Substitutions in a minibinder directed at bis(5'-nucleosyl)-tetraphosphatase

The target was a bacterial bis(5'-nucleosyl)-tetraphosphatase [asymmetrical].

Target sequence: MKIFNLSFEKSVGAVVFRESENGEREFLLLHYPSGHWDFPKGHVEKGETEEETLRREVEEETGIRELQIMAGFKDSMRYSYEAKGEEKEKRIANRAGLHVFKRVVYYVAETKELDIQVSFEHIGFEWLNFEKAINRVTFADGKRIMRKAGEFLDKTP

Starting binder sequence: QKEELKEELKEAKEWYEEFKKVFEESDDSFEEIAKKLNEKGNKNPLKQYKLLKQYIEELKKELKQ

Modelled complex:
């Protein structure tokens, strides 16, 4: 039996923040229909750089077009699994690999835009201060990324 | 194309090295390590490790042709 049943997948996301009038930072979290809270992120398409993916996905999910991507922050996580249930069936139908090796690269980005237009794939959003954002983000890896982002921003004038 | 295969080989090797550190730098057997990871909810890590190794060897063969 051949082992061509692998998929290497890459996504790019961002810890998006803004400054309130009081000079405090607020971080953007999106609310998904499944009930989880996460950063804007999406798959890298063929021929895209990480920055191109990031700007496209953030705009598609939030309507934000003006992003200042912060130099000096880039963090990644990797995870792997075997697709099961409905995901397995969808991957078989699309001729995608069932052994998934996924990498997500995160940036930190500032926006000055006030209005958010969440995509159809989300049921809401919230701007949260640092402590509330860490508590709100659903997954442990998201909490880790928030902590690293906070440390980075505290060191950046 | 060969450039796409080279990029995929690089990615597969990076993944393999992460697994290799877990499995080969421990005094425990591969089975013991996989058992501990399964108890922590990481399903089938030994299978993923072996799959990566085999895939890397196939990519190397394809590149030599």
């Amino acid at each position: 039996m051949k082992i061509f049943n692998l998929s290497f997948e890459k996504s790019v996301g961002a810890v998006v923040f803004r400054e309130s009038e009081n000079g405090e930072r607020e971080f953007l979290l999106l609310h998904y229909p499944s009930g989880h809270w996460d950063f804007p992120k999406g798959h890298v398409e063929k021929g895209e750089t990480e920055e191109e993916t990031l700007r496209r996905e953030v705009e598609e999910e939030t309507g934000i077009r003006e992003l200042q991507i912060m130099a000096g922050f880039k963090d990644s996580m990797r995870y792997s699994y075997e697709a099961k249930g409905e995901e397995k069936e969808k991957r078989i139908a699309n001729r995608a690999g069932l052994h998934v090796f996924k990498r997500v690269v995160y940036y930190v980005a500032e926006t000055k835009e006030l209005d958010i237009q969440v995509s159809f794939e989300h049921i809401g959003f919230e701007w949260l201060n640092f402590e509330k954002a860490i508590n709100r983000v659903t997954f442990a890896d998201g909490k880790r990324i928030m902590r690293k982002a906070g440390e980075f921003l505290d060191k950046t004038p | 194309q060969k450039e796409e295969l080279k990029e995929e080989l690089k990615e597969a090797k990076e993944w393999y090295e992460e697994f290799k550190k877990v499995f080969e730098e421990s005094d425990d057997s591969f089975e013991e390590i996989a058992k501990k990871l399964n108890e922590k909810g990481n399903k089938n890590p030994l299978k993923q490790y072996k799959l990566l190794k085999q895939y890397i060897e196939e990519l190397k063969k394809e590149l030599k042709q």

All structures and changes in binding described here were predicted by computation, and none was measured.

Binding to the target under Tyr55Phe and Glu58Ser, both in helix 3 of the binder, was predicted to be preserved. Phe55 lay against target Phe4, Leu6 and Phe8 as the tyrosine had, and Ser58 still reached target Phe4, although binder Glu8 lost contact with target Phe8. This hydrophobic patch appeared to have little need for the tyrosine hydroxyl. The starting design remained the current lead.

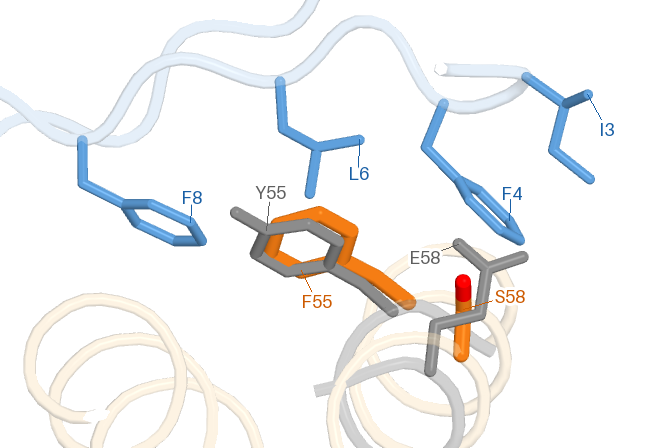
Tyr55Phe and Glu58Ser beside target Ile3, Phe4, Leu6 and Phe8, with old side chains in gray, new ones in orange and target residues in blue. The close-ups each come from a single predicted structure, whose polar contacts are dashed; the text follows the consensus of the predictions, so the two can differ.

Phe30Ile, in helix 2, was assessed as probably a neutral change. Neither side chain made a lasting contact with the target, which may explain why exchanging one hydrophobic residue for another mattered little. The substitution was not kept.

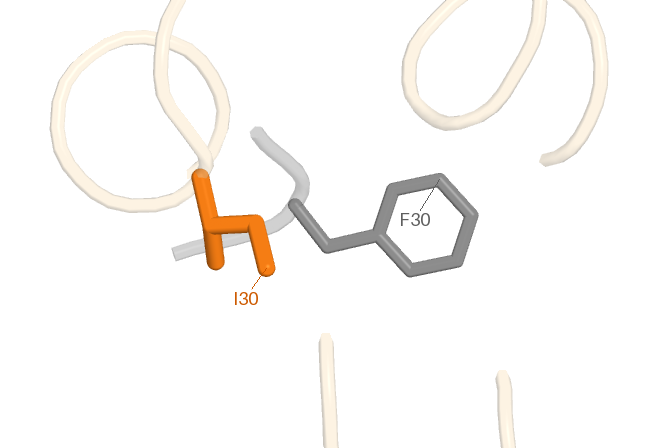
Phe30Ile, with the old binder overlaid on the new pose and no target residue near enough to draw.

When Glu11Pro in helix 1 and Leu52Ile in helix 3 were modeled together, the complex was severely destabilized. Glu11 had rested on target Phe8, and Leu52 on target Phe8 and Phe101, but the variant could not be placed reliably on the target. Proline lacks the backbone amide hydrogen that a helix uses, and isoleucine branches closer to the backbone than leucine, so either could have disturbed the fit around these rings. Both were discarded.

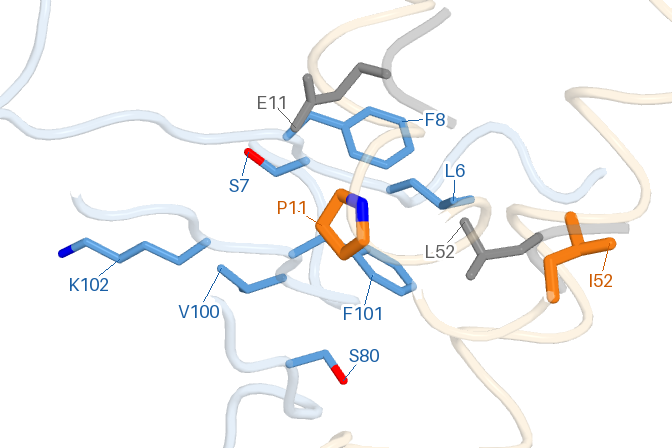
Glu11Pro and Leu52Ile overlaid on the earlier design's pose, near target residues including Leu6, Phe8 and Phe101.

Introducing Lys40Arg into the loop before helix 3, with Gln48Asp in that helix, raised the binder's predicted affinity. Lys40 had made no persistent contact, whereas Arg40 formed salt bridges with target Asp38 and Asp141 and lay against target Tyr79 and Phe139, a setting suited to its flat, positive guanidinium group. Asp48 kept the glutamine's contact with target Phe101 and added hydrogen bonds to target Ser80 and His99. Binder Glu14 lost its salt bridge to target Arg78. Either substitution or both could have supplied the gain, and the variant became the current lead.

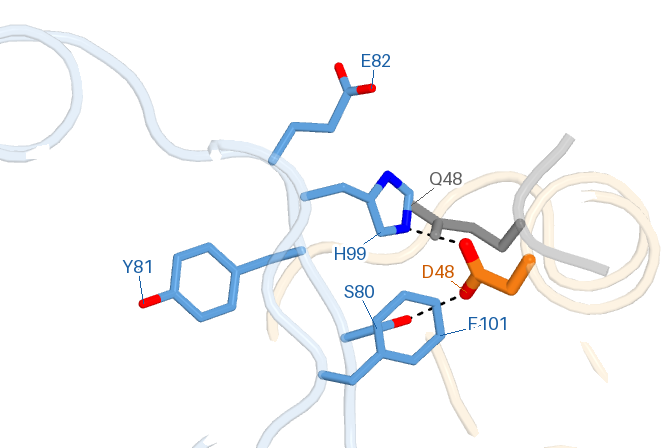
Gln48Asp with target Ser80, Tyr81, Glu82, His99 and Phe101.

Under the loop substitution Glu39Asn, computed affinity held steady. Glu39 had only grazed target Asp141, and Asn39 found no regular partner, while binder Arg40 came near the like charge of target Lys41. Position 39 seemed to contribute little in this design, and the glutamate was retained.

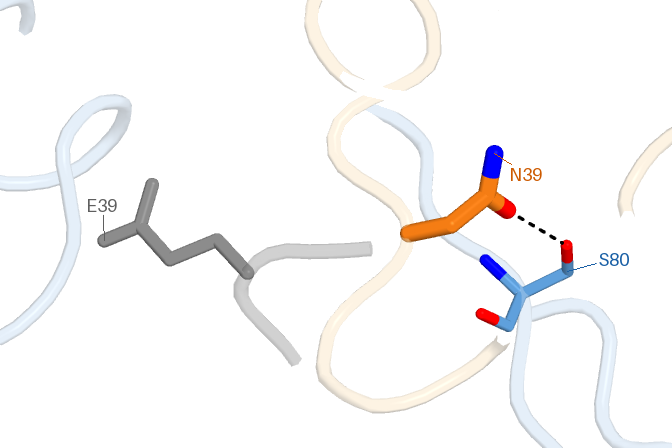
Glu39Asn with target Ser80, the old binder overlaid on the new pose.

Predicted binding under Arg40Tyr was impaired. The loop arginine's salt bridges to target Asp38 and Asp141 and its packing against target Tyr79 and Phe139 gave way to faint contacts with target Arg78 and Tyr79. A rigid aromatic side chain may have fitted this site poorly, though the comparison did not show that the lost charge was itself responsible. The current lead kept Arg40.

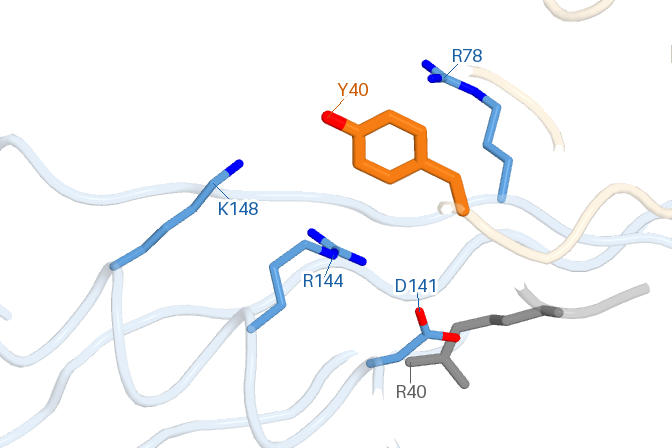
Arg40Tyr with target Arg78, Asp141, Arg144 and Lys148, the old binder overlaid on the new pose.

Asp48Ser, in helix 3, was probably neutral for binding according to the prediction. Like aspartate, serine hydrogen-bonded to target Ser80 and His99 and touched target Phe101. Elsewhere, binder Asn42 gained contact with target Tyr79 and a hydrogen bond to the backbone of target Ser80, while binder Arg40 approached the positively charged target Arg144. A small hydrogen-bonding group, with or without a charge, appeared sufficient at position 48. The variant was not adopted.

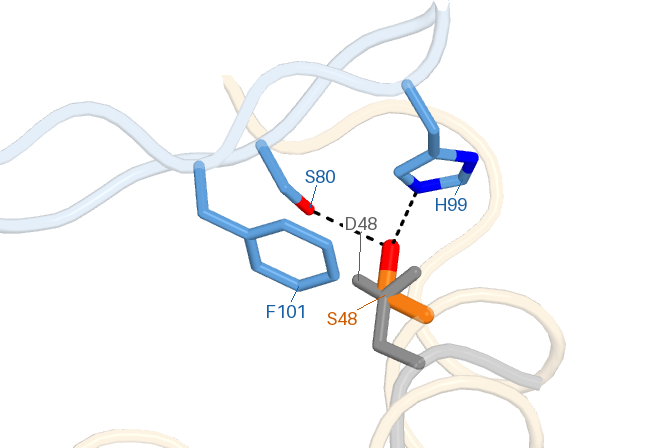
Asp48Ser with target Ser80, His99 and Phe101.

When Ala12Ile was modeled in helix 1, the complex was greatly destabilized. The alanine methyl group had sat directly against target Phe8, and with isoleucine no dependable bound arrangement emerged. The likeliest reading was that the helix approached this ring too closely to admit a larger, branched side chain. Ala12 stayed.

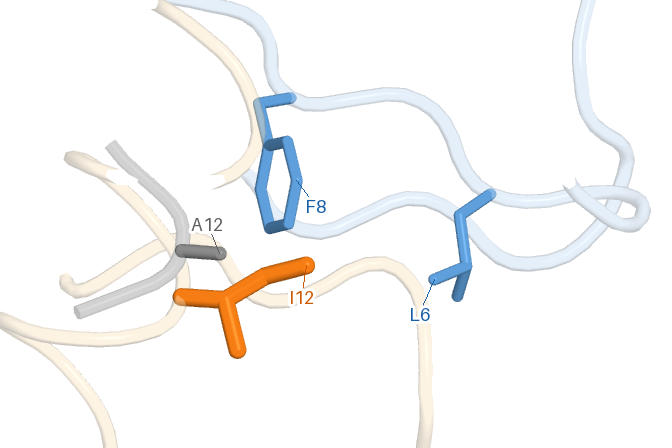
Ala12Ile overlaid on the earlier design's pose, with target Leu6 and Phe8.

Introducing Glu62Phe near the end of helix 3 left predicted affinity about the same. The glutamate had touched target Met1, whereas the phenylalanine settled on no target residue, and binder Leu51 lost contact with target His99. The contact at the target's amino terminus thus appeared dispensable. The current lead was unchanged.

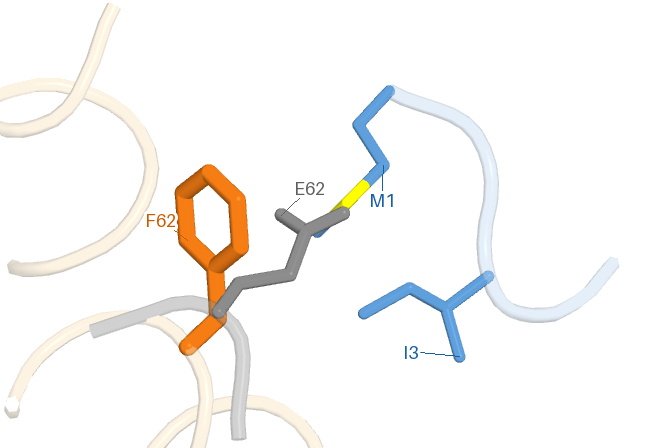
Glu62Phe with target Met1 and Ile3.

Under Glu8Ile in helix 1 and Arg40Leu in the loop, modeled affinity held steady. Ile8 only brushed target Phe8, against which the glutamate had packed. Leu40 gave up the arginine's salt bridges and aromatic neighbors for a marginal contact with target Arg78. The contacts did not explain why these losses were tolerated. Ile8 may have compensated in some way, or the earlier penalty for tyrosine may have owed more to its ring than to the missing charge. Neither substitution was carried forward.

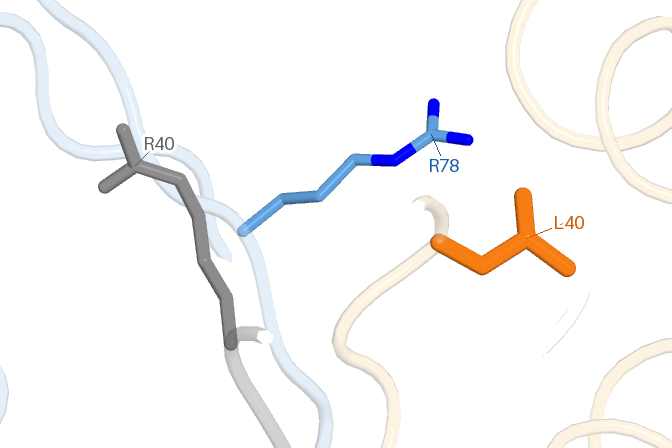
Arg40Leu with target Arg78, the old binder overlaid on the new pose.

Binding under Asp48Trp and Leu51Phe, both in helix 3, was predicted to be impaired. Trp48 spread across target Tyr81, Glu82, His99 and Phe101 but lacked the aspartate's hydrogen bonds to target Ser80 and His99. Phe51 met target Phe4 in place of the leucine's partners, Leu6, His99 and Phe101. The added aromatic bulk apparently did not make up for the interactions it displaced, although the cost could not be assigned to either substitution alone. The variant was set aside.

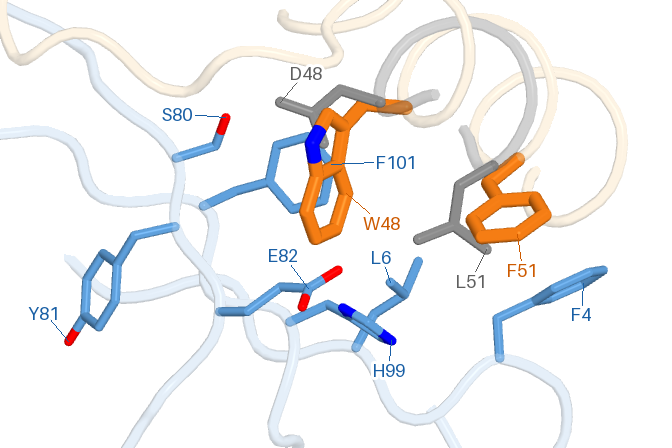
Asp48Trp and Leu51Phe with target Phe4, Leu6, Ser80, Tyr81, Glu82, His99 and Phe101.

Glu18Tyr, in helix 1, gave what was predicted to be a better binder. Glu18 had formed a salt bridge with target Arg78 in the starting design but merely rested against it in the current lead. Tyr18 contacted the same residue, so the gain involved no new partner. An aromatic ring can offer arginine a broad surface and a cation–π interaction, which may have served better than a carboxylate no longer paired with it. This variant became the current lead.

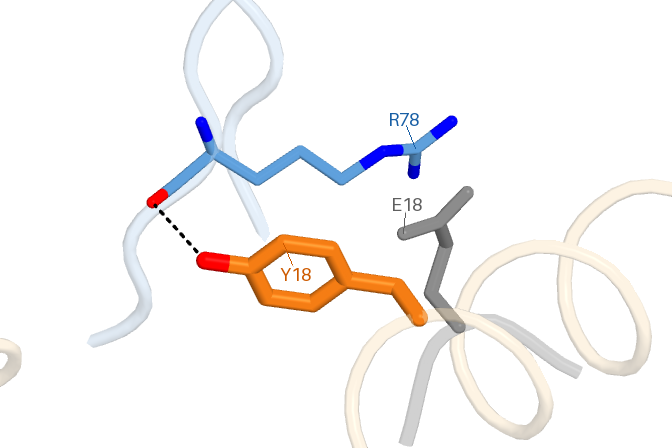
Glu18Tyr with target Arg78.

When Glu11Asn was modeled in helix 1, the stability of the complex was essentially unaffected. Asparagine maintained the glutamate's contact with target Phe8, while binder Leu51 lost touch with target His99. Position 11 seemed to require neither the length nor the charge of glutamate. The substitution was not retained.

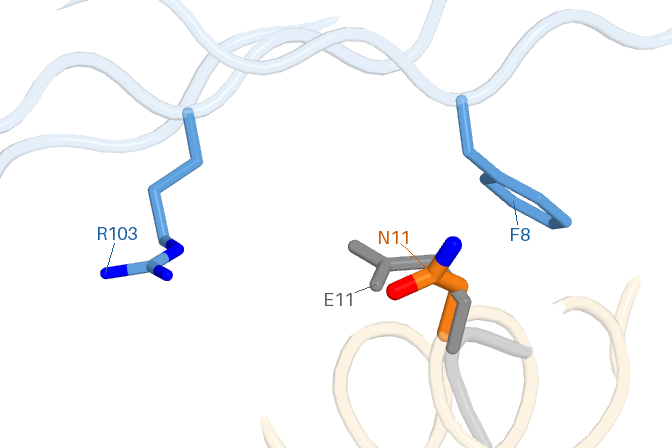
Glu11Asn with target Phe8 and Arg103.

Introducing Asn44Asp into the loop maintained the binder's expected affinity. Neither residue engaged the target consistently, so the added negative charge presumably had little to attract or repel. The current lead kept Asn44.

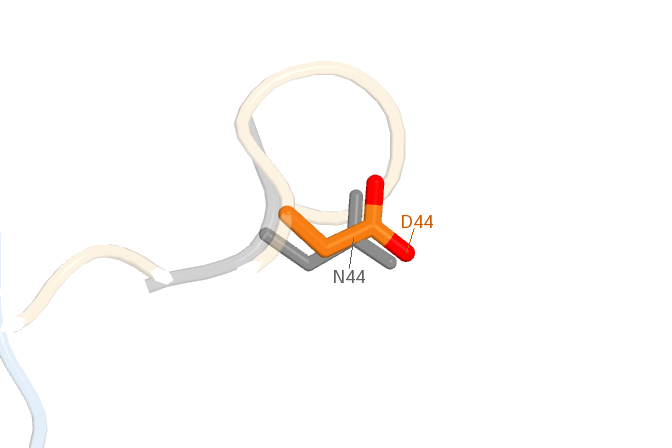
Asn44Asp, with no target residue close enough to be shown.

Under Lys43Ser, also in the loop, predicted affinity went up. The lysine had no stable partner, whereas serine settled against target Ser80. The adjacent binder residue, Asn42, gained contact with target Tyr81 and a hydrogen bond to the backbone of target Glu82. A smaller side chain may have let the loop lie closer along this target strand, outweighing the contacts lost between binder Trp15 and target Tyr79 and between binder Leu51 and target His99. The variant was adopted as the current lead.

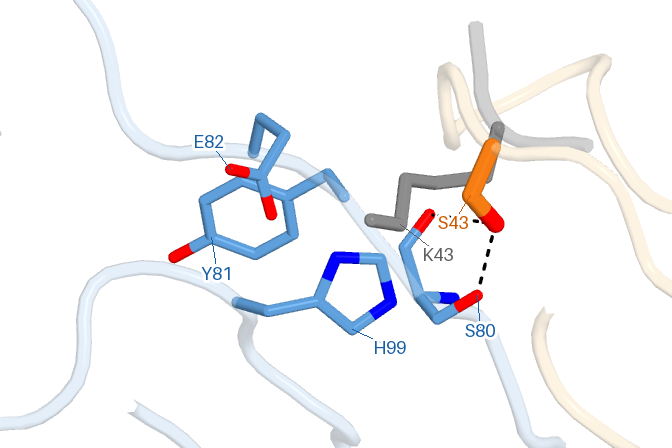
Lys43Ser with target Ser80, Tyr81, Glu82 and His99.

Computed binding under Gln54Ala, in helix 3, was preserved. Alanine touched target Phe4 as glutamine had, suggesting that the part of the side chain nearest the backbone sufficed and that the amide added little. The substitution was not taken forward.

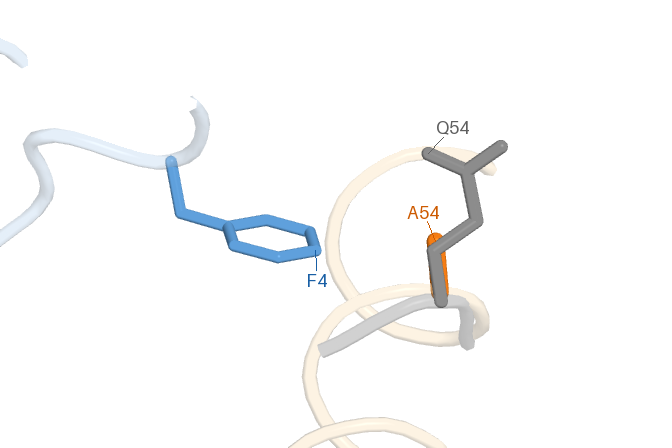
Gln54Ala with target Phe4.

Glu14Trp with Phe19Tyr, both in helix 1, gave what was predicted to be a worse binder. Trp14 lay against target Arg78, which the glutamate had scarcely reached, and Tyr19 kept the contact with target Phe101 while adding a hydrogen bond to target Ser80. The surrounding contacts shifted as well. Target Arg78 lost binder Tyr18 and formed a salt bridge with binder Glu11, and binder Trp15 exchanged target Lys102 and Arg103 for Tyr79 and Ser80. The new interactions may have displaced more useful ones, but the effects of the substitutions could not be separated. Both were dropped.

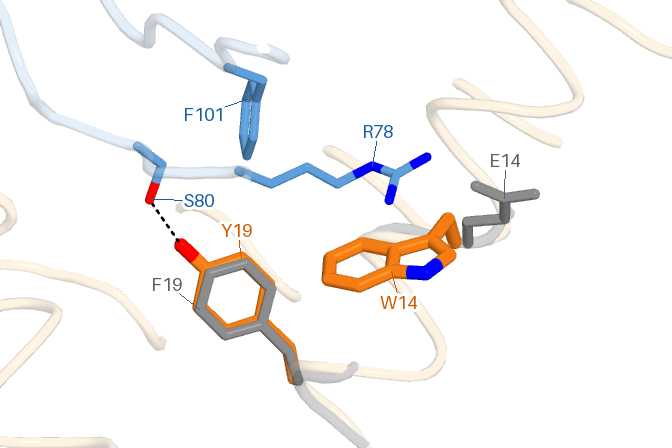
Glu14Trp and Phe19Tyr with target Arg78, Ser80 and Phe101, the old binder overlaid on the new pose.

When Leu51Ala was modeled in helix 3, the complex was destabilized. Leucine had covered target Phe4 and Leu6, whereas alanine only skimmed the latter. Binder Gln54 also lost target Phe4, while binder Leu59 gained it and binder Ser43 reached target Tyr81. The shortened side chain probably left the hydrophobic patch underfilled, and Leu51 was retained.

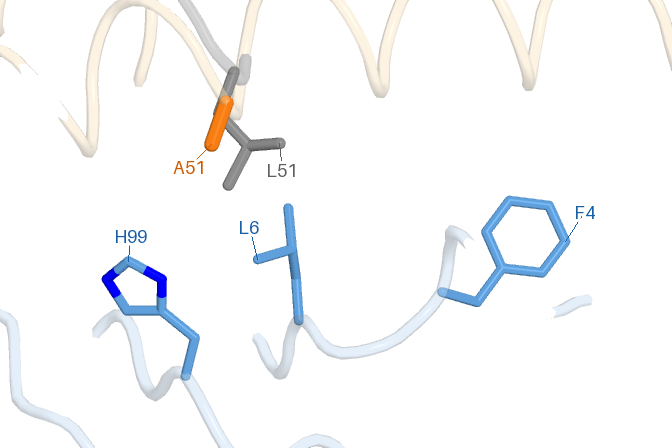
Leu51Ala with target Phe4, Leu6 and His99.

Introducing Glu11His into helix 1 kept predicted affinity at about the same level. Histidine leaned on target Phe8 as glutamate and asparagine had, consistent with a position that accepted varied polar side chains. The current lead was not replaced.

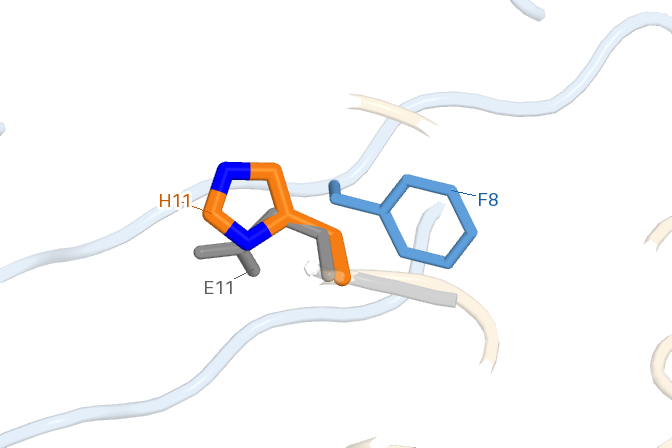
Glu11His with target Phe8.

The best design overall carried Glu18Tyr, Lys40Arg, Lys43Ser and Gln48Asp. It was predicted to bind far better than the starting design, and its interface was modeled with confidence.

Final binder sequence: QKEELKEELKEAKEWYEYFKKVFEESDDSFEEIAKKLNERGNSNPLKDYKLLKQYIEELKKELKQ

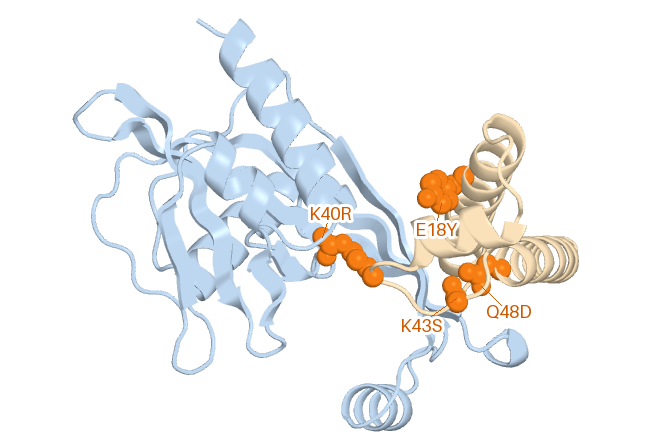
The whole final complex, with the target in pale blue, the binder in pale orange and the side chains that differ from the starting design as orange spheres.

Taken together, the predictions favored a binder that fitted closely over the hydrophobic surface formed by target Phe4, Leu6, Phe8 and Phe101. Binder Ala12, Trp15, Phe19, Leu51, Leu52 and Tyr55 covered this surface. Single substitutions supported a very small side chain at position 12 and a larger aliphatic one at position 51. The case for aromatic rings at positions 15, 19 and 55 and for leucine at position 52 rested mainly on their contacts, since none was changed alone.

Around this core, the predictions favored tyrosine at binder position 18 against target Arg78, serine at position 43 beside the target strand from Ser80 to Glu82, and a small hydrogen-bonding residue, aspartate or serine, at position 48 facing target Ser80 and His99. Arginine at binder position 40 complemented target Asp38 and Asp141 and was preferred to tyrosine, but it was not shown to be essential, because leucine was tolerated alongside Glu8Ile. Binder positions 11, 30, 39, 44, 54 and 62 accepted the single substitutions tried without evident benefit.

The predictions argued against added bulk at binder position 12, truncation at position 51 and tyrosine at position 40. They also disfavored, as pairs, proline at position 11 with isoleucine at 52, large aromatic residues at 48 and 51, and tryptophan at 14 with tyrosine at 19. In the latter two pairs, larger side chains reached new target residues while established contacts were lost, and predicted binding weakened.